Interviewer: The target is an SPP1 gp7 family phage head protein from Ligilactobacillus ruminis, possibly just one domain: MPTLPAHPNCRCALSAYWKDEKSNVEVARLKRKKNTEKRVTINKEKQRKLIAEFRKNGGKVWQDAEAEAYLKKKGANAIVLSEDLIALKNKPTISEVLEELYHVKQFRDGKIDLTNVSRYKAEIEAQNYLLSVKNLYNIPKEEILETKANLQYWKERLKNEKNRNY

The starting binder is a 121-residue nanobody, numbered sequentially rather than by an antibody scheme: QVQLQESGGGVVGPGGSLRLACAFSGRTSSLKIMAWFRQTPGEERDFVAAIKTSDGSTSYGDFVEGRFTITRDNAKNTVNLQMNFLKPEDTADYYCAAGLGTGWQLLLDYWGQGTQVTVSS

Predicted complex (target, then binder):
């Protein structure tokens, strides 16, 4: 996702103050991007079990080299493309799989529109879901920490969006 | 594969109207959603309007309050945004976007370069 505040027009007068707040946000984003290289991934058997119901109901998983290139271009570790299509890296984490399956449910339930408020609420809900099932799925501690950081990130985005002057 | 080009931006007084157009070229048959977003400096992109290619259904951001209308012209391969009763708060760069899925702005695959709308007070 291109972040348009990073266009040349944003770099001049605000850099000192905005840089401190942005660096906290950028650290969270960079952590998420960099986790693709040194993360605890699940094997194909566990992946197959997690996505079995999704596939039984007509869902498709896009997971080849083109999918990895697409995800890298989007700066994401996984993406729901529709209620019947998710993109995953070849070796995803358990949280990545669970989160995308939860987003499929959100699409199917018609809870998502293109407004920022709707998106931020949906992301918050997905992070809370991951925390609620962390013991059920034995989610690794490092992923739980990332989920908590993502939860705070989306809560901050929602708060800022509600305070915008329209 | 898909190229988007906005046009129709400009300067207008409060209460005025503008019509933005987005021309699509390339392999457009796989697109599921076509949309307009806007952005002011230092803010997140904000959803303005969308139209689904499957059934023509539309949606609008809350701030639109019935003032804008998105339409699709399949013959011209364009998506238009009619903006009426413009306010100074509508001053922004306006971007058209399109996606292979119907999800969040993060999932929109193609973006134009934007067209500036300025509503002078």
């Amino acid at each position: 996702m291109p972040t348009l505040p990073a266009h040349p027009n944003c770099r001049c007068a605000l850099s000192a103050y905005w840089k401190d707040e942005k660096s906290n946000v950028e650290v969270a984003r960079l952590k998420r991007k960099k986790n693709t290289e040194k993360r605890v991934t699940i094997n194909k058997e566990k992946q197959r079990k997690l996505i079995a119901e999704f596939r039984k109901n007509g869902g498709k998983v896009w997971q080849d080299a083109e999918a990895e290139a697409y995800l890298k271009k989007k700066g994401a570790n996984a993406i729901v493309l529709s209620e019947d299509l998710i993109a995953l890296k070849n070796k995803p984490t358990i949280s990545e799989v669970l989160e995308e399956l939860y987003h499929v449910k959100q699409f199917r339930d018609g809870k998502i529109d293109l407004t920022n408020v709707s998106r931020y609420k949906a992301e918050i809900e997905a992070q809370n879901y991951l925390l609620s099932v962390k013991n059920l799925y034995n989610i690794p501690k490092e992923e739980i920490l990332e989920t908590k950081a993502n939860l705070q990130y989306w809560k901050e985005r929602l708060k800022n969006e509600k305070n915008r002057n329209y | 594969q898909v190229q988007l080009q906005e046009s129709g931006g400009g300067v207008v007084g409060p209460g005025g109207s503008l019509r933005l157009a987005c021309a699509f070229s390339g392999r457009t048959s796989s697109l599921k959603i076509m949309a307009w977003f806007r952005q002011t400096p230092g803010e997140e992109r904000d959803f303005v309007a969308a139209i689904k290619t499957s059934d023509g259904s539309t949606s609008y951001g809350d701030f639109v309050e019935g003032r804008f209308t998105i339409t699709r012209d399949n013959a011209k391969n364009t998506v238009n945004l009619q903006m009426n009763f413009l306010k100074p708060e509508d001053t922004a760069d306006y971007y058209c976007a399109a996606g292979l899925g119907t999800g969040w702005q993060l999932l929109l695959d193609y973006w134009g370069q934007g067209t500036q709308v300025t509503v002078s007070s």

Where do they meet?

Designer: The binder's CDR3 loop lies against the target's helical residues Tyr70, Lys74, His103, Arg119, Ala122 and Glu123, and its strand residue Ile79. Alongside, the framework's Glu43, Glu44 and Asp46 form salt bridges with target Arg157 or Arg164, and its Phe47 rests on target Leu114 and Thr115. All structures and binding outcomes here are computed predictions, not measurements.

Interviewer: Take binder glutamine 105 to phenylalanine. The glutamine only grazes target Arg119. Which is predicted to bind more tightly, the mutant or the starting design?

Designer: The starting design. The mutant has no reliable pose, so contacts cannot explain the loss.

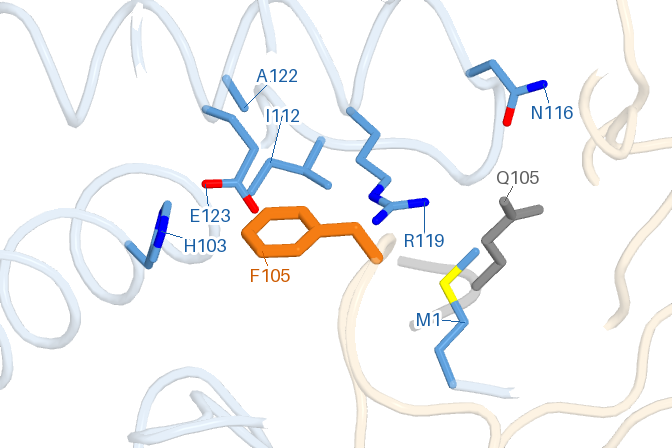
Glutamine 105 to phenylalanine, overlaid on the earlier pose, with the old side chain gray, the new one orange, and target residues including Asn116 and Arg119 blue. Only one of the repeated predictions is pictured each time, with dashes for its possible hydrogen bonds; the discussion ignores those that don't recur across predictions.

Interviewer: Binder Leu108 makes a backbone hydrogen bond to target Lys74. True or false: leucine 108 to valine would boost predicted affinity.

Designer: False; predicted affinity goes down, and no dependable pose emerges. Valine branches close to the backbone, which might disfavor the shape that bond requires.

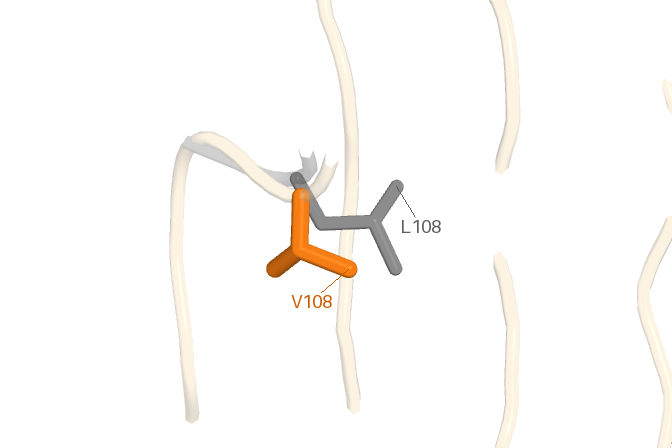
Leucine 108 to valine, overlaid on the earlier pose, with no target residue close enough to draw.

Interviewer: Back at the binder glutamine skimming target Arg119, is glutamine 105 to tyrosine an improvement?

Designer: No, it's a predicted step backward, with an uncertain pose. Both aromatic replacements lose ground, suggesting that a large ring fits poorly here.

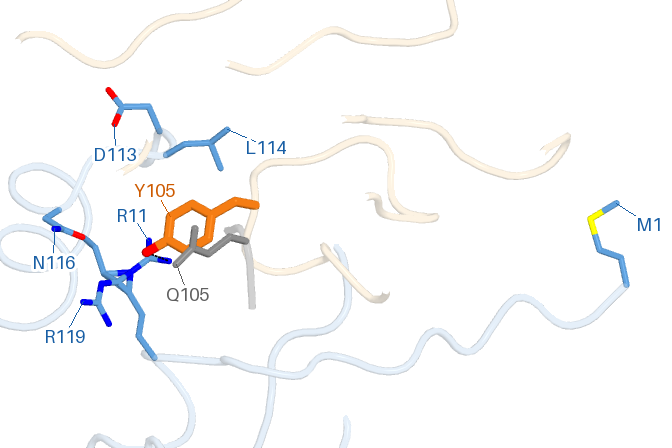
Glutamine 105 to tyrosine, with target Leu114, Asn116 and Arg119.

Interviewer: Binder Thr102 lightly brushes target Leu81 and Phe107. Does threonine 102 to leucine tighten or loosen the modelled complex?

Designer: Neither; predicted binding is about the same. The pose shifts and leucine settles against target Phe107, apparently without net benefit. The starting design remains the current lead.

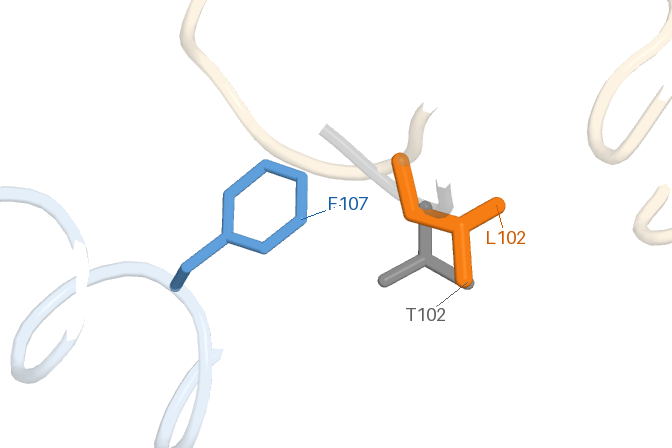
Threonine 102 to leucine, with target Phe107.

Interviewer: Binder Gly101 scarcely reaches target Leu81. Should glycine 101 to tryptophan be considered a downgrade?

Designer: No, a predicted upgrade, and it becomes the current lead. Tryptophan hydrogen-bonds to target Tyr70 and lies against the strand residues Leu81 and Leu85. The pose shifts, and binder Gly103 gains a backbone-to-backbone hydrogen bond with target Leu81. The ring probably helps by covering hydrophobic surface that glycine leaves open.

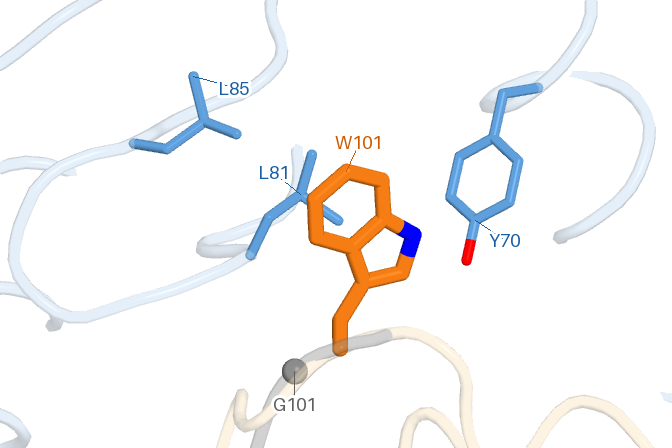
Glycine 101 to tryptophan, with target Tyr70, Leu81 and Leu85.

Interviewer: In CDR2, Ser59 rests against target Ile112 and hydrogen-bonds to its backbone. Is serine 59 to isoleucine predicted to strengthen or weaken binding?

Designer: To weaken it. Isoleucine finds no lasting contact, although the shifted pose brings binder Trp101 against target Tyr70 and binder Trp111 against target Leu4. Losing serine's small, polar side chain probably outweighs those gains.

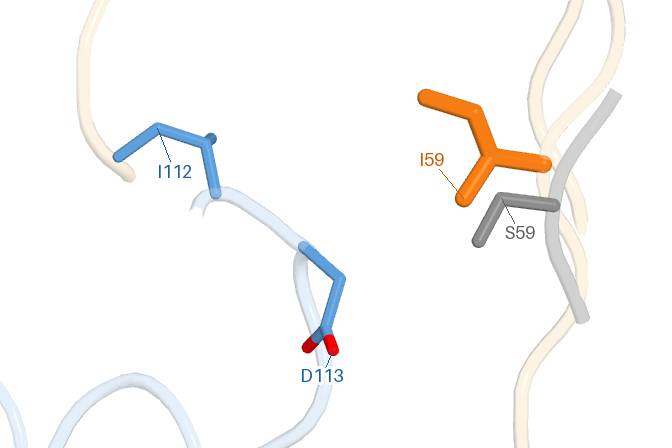
Serine 59 to isoleucine, with target Ile112 and Asp113.

Interviewer: In the current lead, binder Thr102 pairs backbone to backbone with target Leu81. Compare threonine 102 to valine with that lead: which binds more tightly in the model?

Designer: The current lead, by a wide margin. The mutant has no trustworthy pose. Valine is nearly threonine's shape but lacks its hydroxyl, so that group may help support this loop conformation.

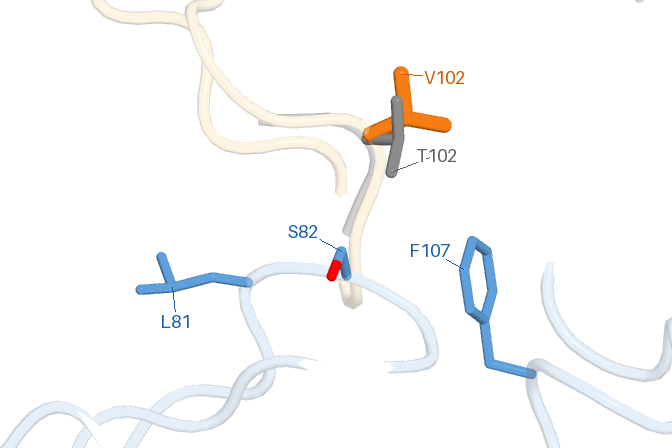
Threonine 102 to valine, with target Leu81, Ser82 and Phe107.

Interviewer: CDR2's Lys52 hydrogen-bonds to the backbone of target Gly110 and leans on target Ile112. True or false: lysine 52 to glutamate would raise predicted affinity.

Designer: False; predicted affinity falls sharply, and the binder cannot be placed reliably. Lysine can donate a hydrogen bond to a backbone carbonyl, whereas glutamate cannot. That, or the charge reversal, may be responsible.

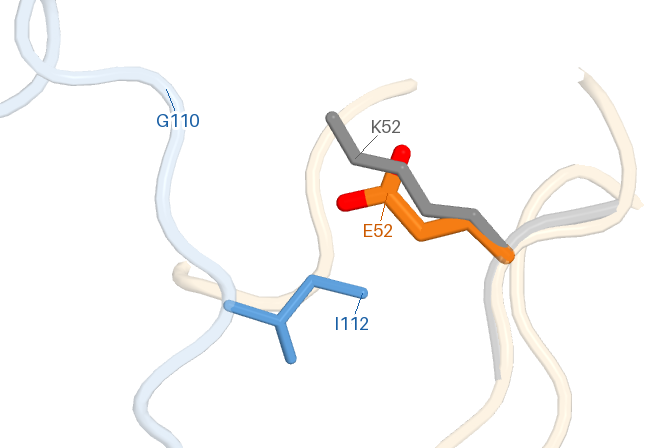
Lysine 52 to glutamate, overlaid on the earlier pose, with target Gly110 and Ile112.

Interviewer: Is threonine 102 to tyrosine an improvement, at the binder position whose backbone bonds to target Leu81?

Designer: No, the prediction is a step backward. Tyrosine meets target Phe107 in a shifted pose, without that backbone bond. Since leucine is neutral in the starting design, threonine may matter mainly once the loop pairs with the strand.

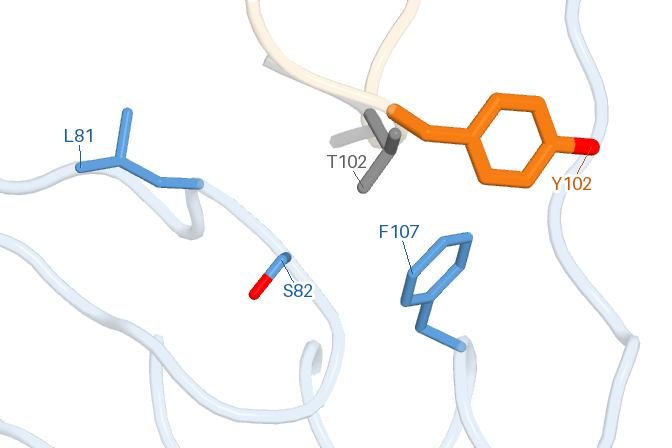
Threonine 102 to tyrosine, with target Leu81, Ser82 and Phe107.

Interviewer: Binder Trp101 hydrogen-bonds to target Tyr70 and covers target Leu81 and Leu85. Does tryptophan 101 to proline tighten or loosen the modelled complex?

Designer: It loosens the modelled complex greatly, leaving no convincing pose. Proline removes the aromatic surface and constrains the backbone, and either could hurt.

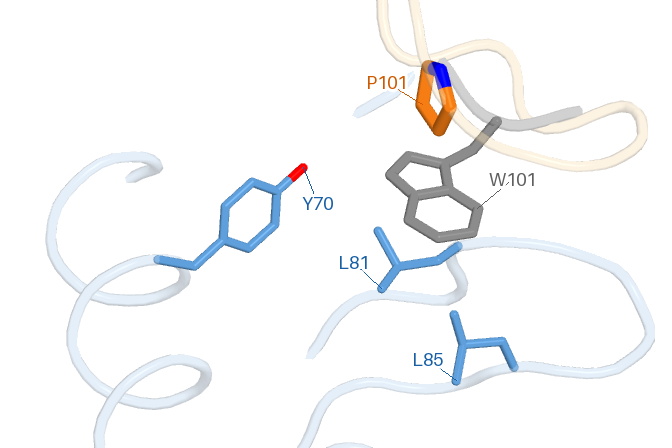
Tryptophan 101 to proline, with target Tyr70, Leu81 and Leu85.

Interviewer: Binder Ser59 has its packing and hydrogen bond with target Ile112. Would serine 59 to tyrosine count as a downgrade?

Designer: Yes, a large predicted downgrade, with the pose unresolved. Taken with isoleucine, this suggests that bulky residues are unwelcome so near the target's backbone.

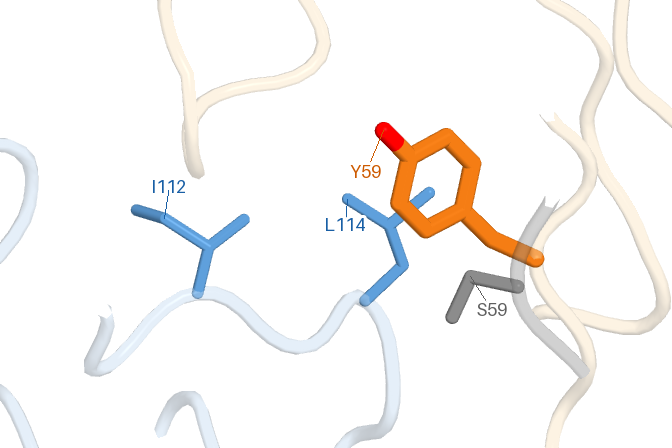
Serine 59 to tyrosine, with target Ile112 and Leu114.

Interviewer: Binder Gly103 shares a backbone hydrogen bond with target Leu81. Is glycine 103 to aspartate predicted to strengthen or weaken binding?

Designer: To weaken it severely, and no reliable pose appears. Aspartate may crowd the strand, restrict the turn, or put charge against hydrophobic surface.

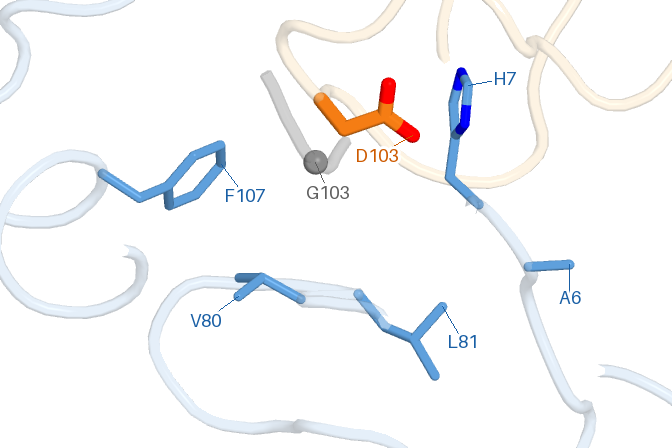
Glycine 103 to aspartate, with target Val80, Leu81 and Phe107.

Interviewer: Binder Leu107 sits on target Ile79 and Leu81. With leucine 107 to tyrosine, does the mutant or the current lead bind more tightly?

Designer: Neither; they look equivalent in the prediction. The pose moves and tyrosine lies against target Lys74. Binder Asp46 gains a hydrogen bond to target Asn116 and binder Gln105 meets target Leu114, but binder Glu44 approaches the like-charged target Asp20. These changes may cancel, and leucine stays.

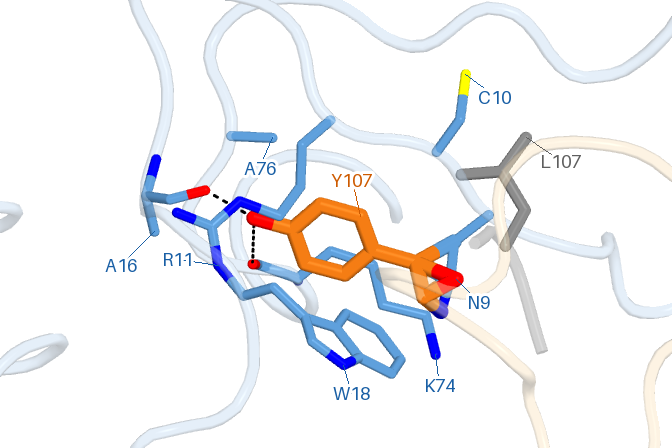
Leucine 107 to tyrosine, with target residues including Trp18, Lys74 and Ala76.

Interviewer: Binder Leu106 now contacts target Tyr17 and Leu114. True or false: leucine 106 to aspartate would boost predicted affinity.

Designer: True; predicted affinity rises greatly, and this mutant, retaining Trp101, becomes the current lead. Aspartate forms a salt bridge with target Arg119 and a backbone hydrogen bond to target Lys74. The pose shifts, separating binder Phe63 from target Tyr166 and breaking binder Gly103's bond with target Leu81. Matching the nearby positive charge probably more than compensates.

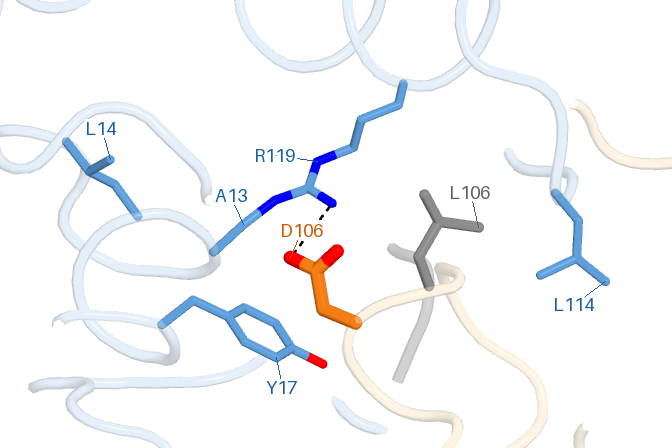
Leucine 106 to aspartate, with target Tyr17, Leu114 and Arg119.

Interviewer: CDR1's Ile33 makes only glancing contact with target Leu114. Is isoleucine 33 to leucine an improvement?

Designer: No, it's predicted to be on par, so it is not kept. Leucine packs against target Leu114 while binder Phe37 loses that contact, perhaps an even trade. Binder Phe63 and Gly103 regain their contacts and binder Trp104 reaches target Phe107, without evident benefit.

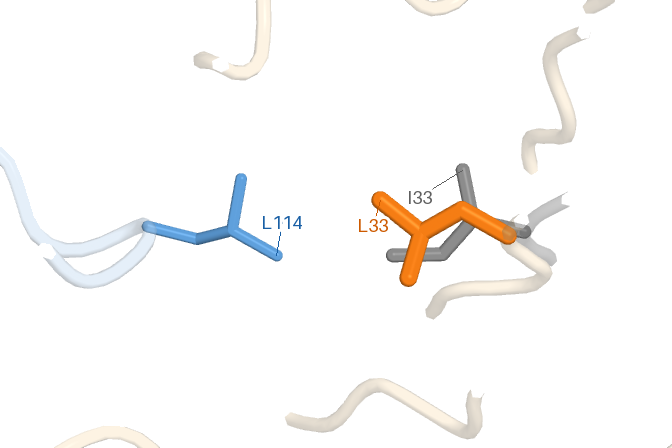
Isoleucine 33 to leucine, with target Leu114.

Interviewer: Binder Gly103 now just skims target Leu81, Phe107 and Leu114. Does glycine 103 to lysine tighten or loosen the complex?

Designer: In the model, it loosens it greatly. Lysine only brushes target Glu83, Phe107 and Leu114, and in the shifted pose binder Asp106 loses its backbone bond to target Lys74. Both charges fare badly here, suggesting that glycine's smallness or flexibility matters.

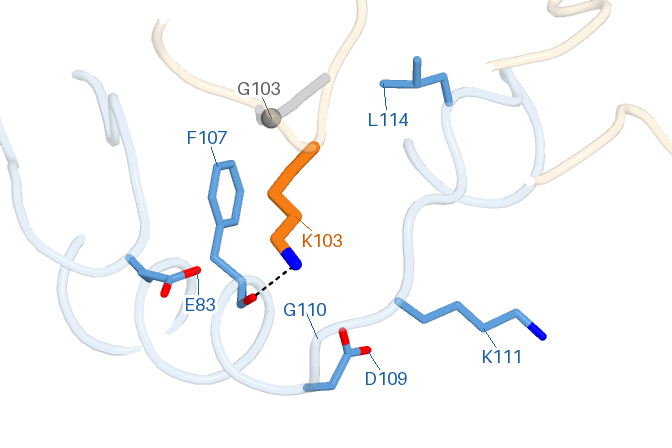
Glycine 103 to lysine, with target Glu83, Phe107 and Leu114.

Interviewer: Binder Trp101 still hydrogen-bonds to target Tyr70 and covers target Leu81 and Leu85. Should tryptophan 101 to phenylalanine be considered a downgrade?

Designer: No, a predicted upgrade, making it the current lead. Phenylalanine gives up the hydrogen bond but packs against those same residues. As the pose shifts, binder Thr102 and Gly103 gain backbone pairing with target Leu81, and binder Trp104 meets target Phe107, while binder Glu44 loses a backbone bond to target Arg164. The smaller ring may let the loop sit more snugly along the strand.

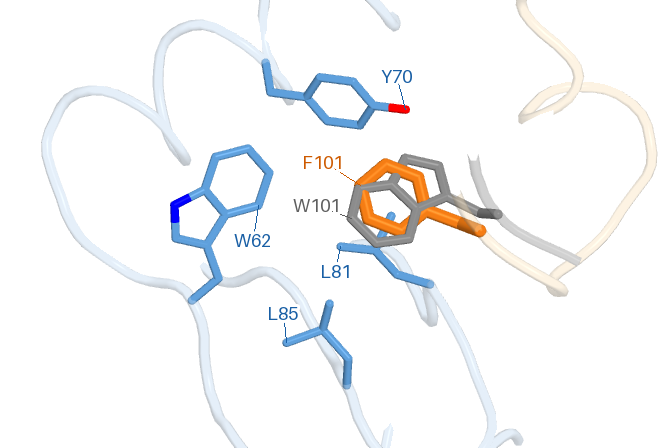
Tryptophan 101 to phenylalanine, with target Trp62, Tyr70, Leu81 and Leu85.

Interviewer: Binder Leu107 rests on target Ile79 and Leu81. Is leucine 107 to alanine predicted to strengthen or weaken binding?

Designer: Neither; predicted binding stays about level, and leucine is retained. Alanine hardly reaches target Tyr70 and Leu81. Binder Asp46 gains a hydrogen bond to target Asn116, and binder Phe63 and Glu89 meet target Tyr166. Meanwhile, binder Phe37, Trp104 and Gln105 lose contacts with target Leu114, Glu123 and Asn116, respectively. With tyrosine also tolerated, leucine's packing seems dispensable.

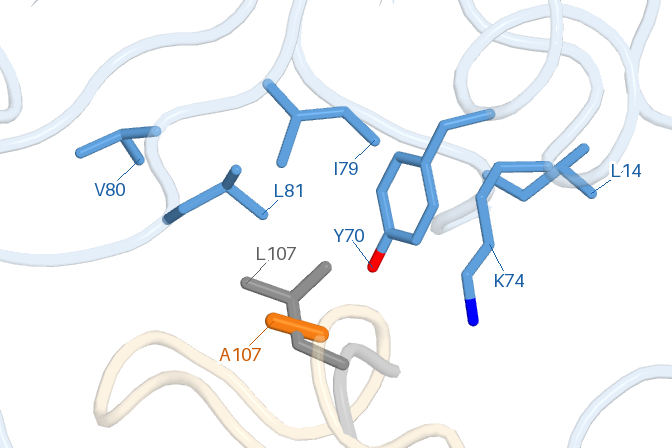
Leucine 107 to alanine, with target Tyr70, Ile79 and Leu81.

Interviewer: Which design comes out best overall?

Designer: The one carrying glycine 101 to phenylalanine and leucine 106 to aspartate. It is predicted to bind far better than the start, with a confidently modelled interface.

Its sequence is: QVQLQESGGGVVGPGGSLRLACAFSGRTSSLKIMAWFRQTPGEERDFVAAIKTSDGSTSYGDFVEGRFTITRDNAKNTVNLQMNFLKPEDTADYYCAAGLFTGWQDLLDYWGQGTQVTVSS

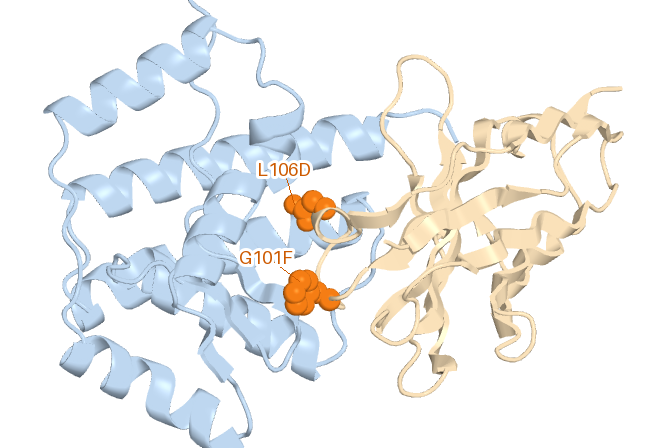
The whole final complex, with the target pale blue, the binder pale orange, and side chains that differ from the start as orange spheres.

Interviewer: What does this target want from a binder?

Designer: The predictions favor a CDR3 that combines hydrophobic packing, backbone pairing and a well-placed charge. That means an aromatic ring at 101, preferably phenylalanine, against target Tyr70, Leu81 and Leu85, and aspartate at 106 facing target Arg119. Between them, binder Thr102 and Gly103 pair with the backbone of target Leu81.

Binder Trp104 spans target Val80, His103, Phe107, Ile112, Arg119 and Glu123. The framework's Glu43, Glu44 and Asp46 meet target Arg157 or Arg164, and its Phe37 and Phe47 cover target Leu114. None of these binder positions is mutated, so their importance is inferred from contacts alone.

The predictions also favor keeping binder Lys52, Ser59 and Leu108, while 33 and 107 tolerate the replacements tried. They disfavor bulk at 59, an acid at 52, proline at 101, valine or tyrosine at 102, either charge at 103, and aromatic rings at 105.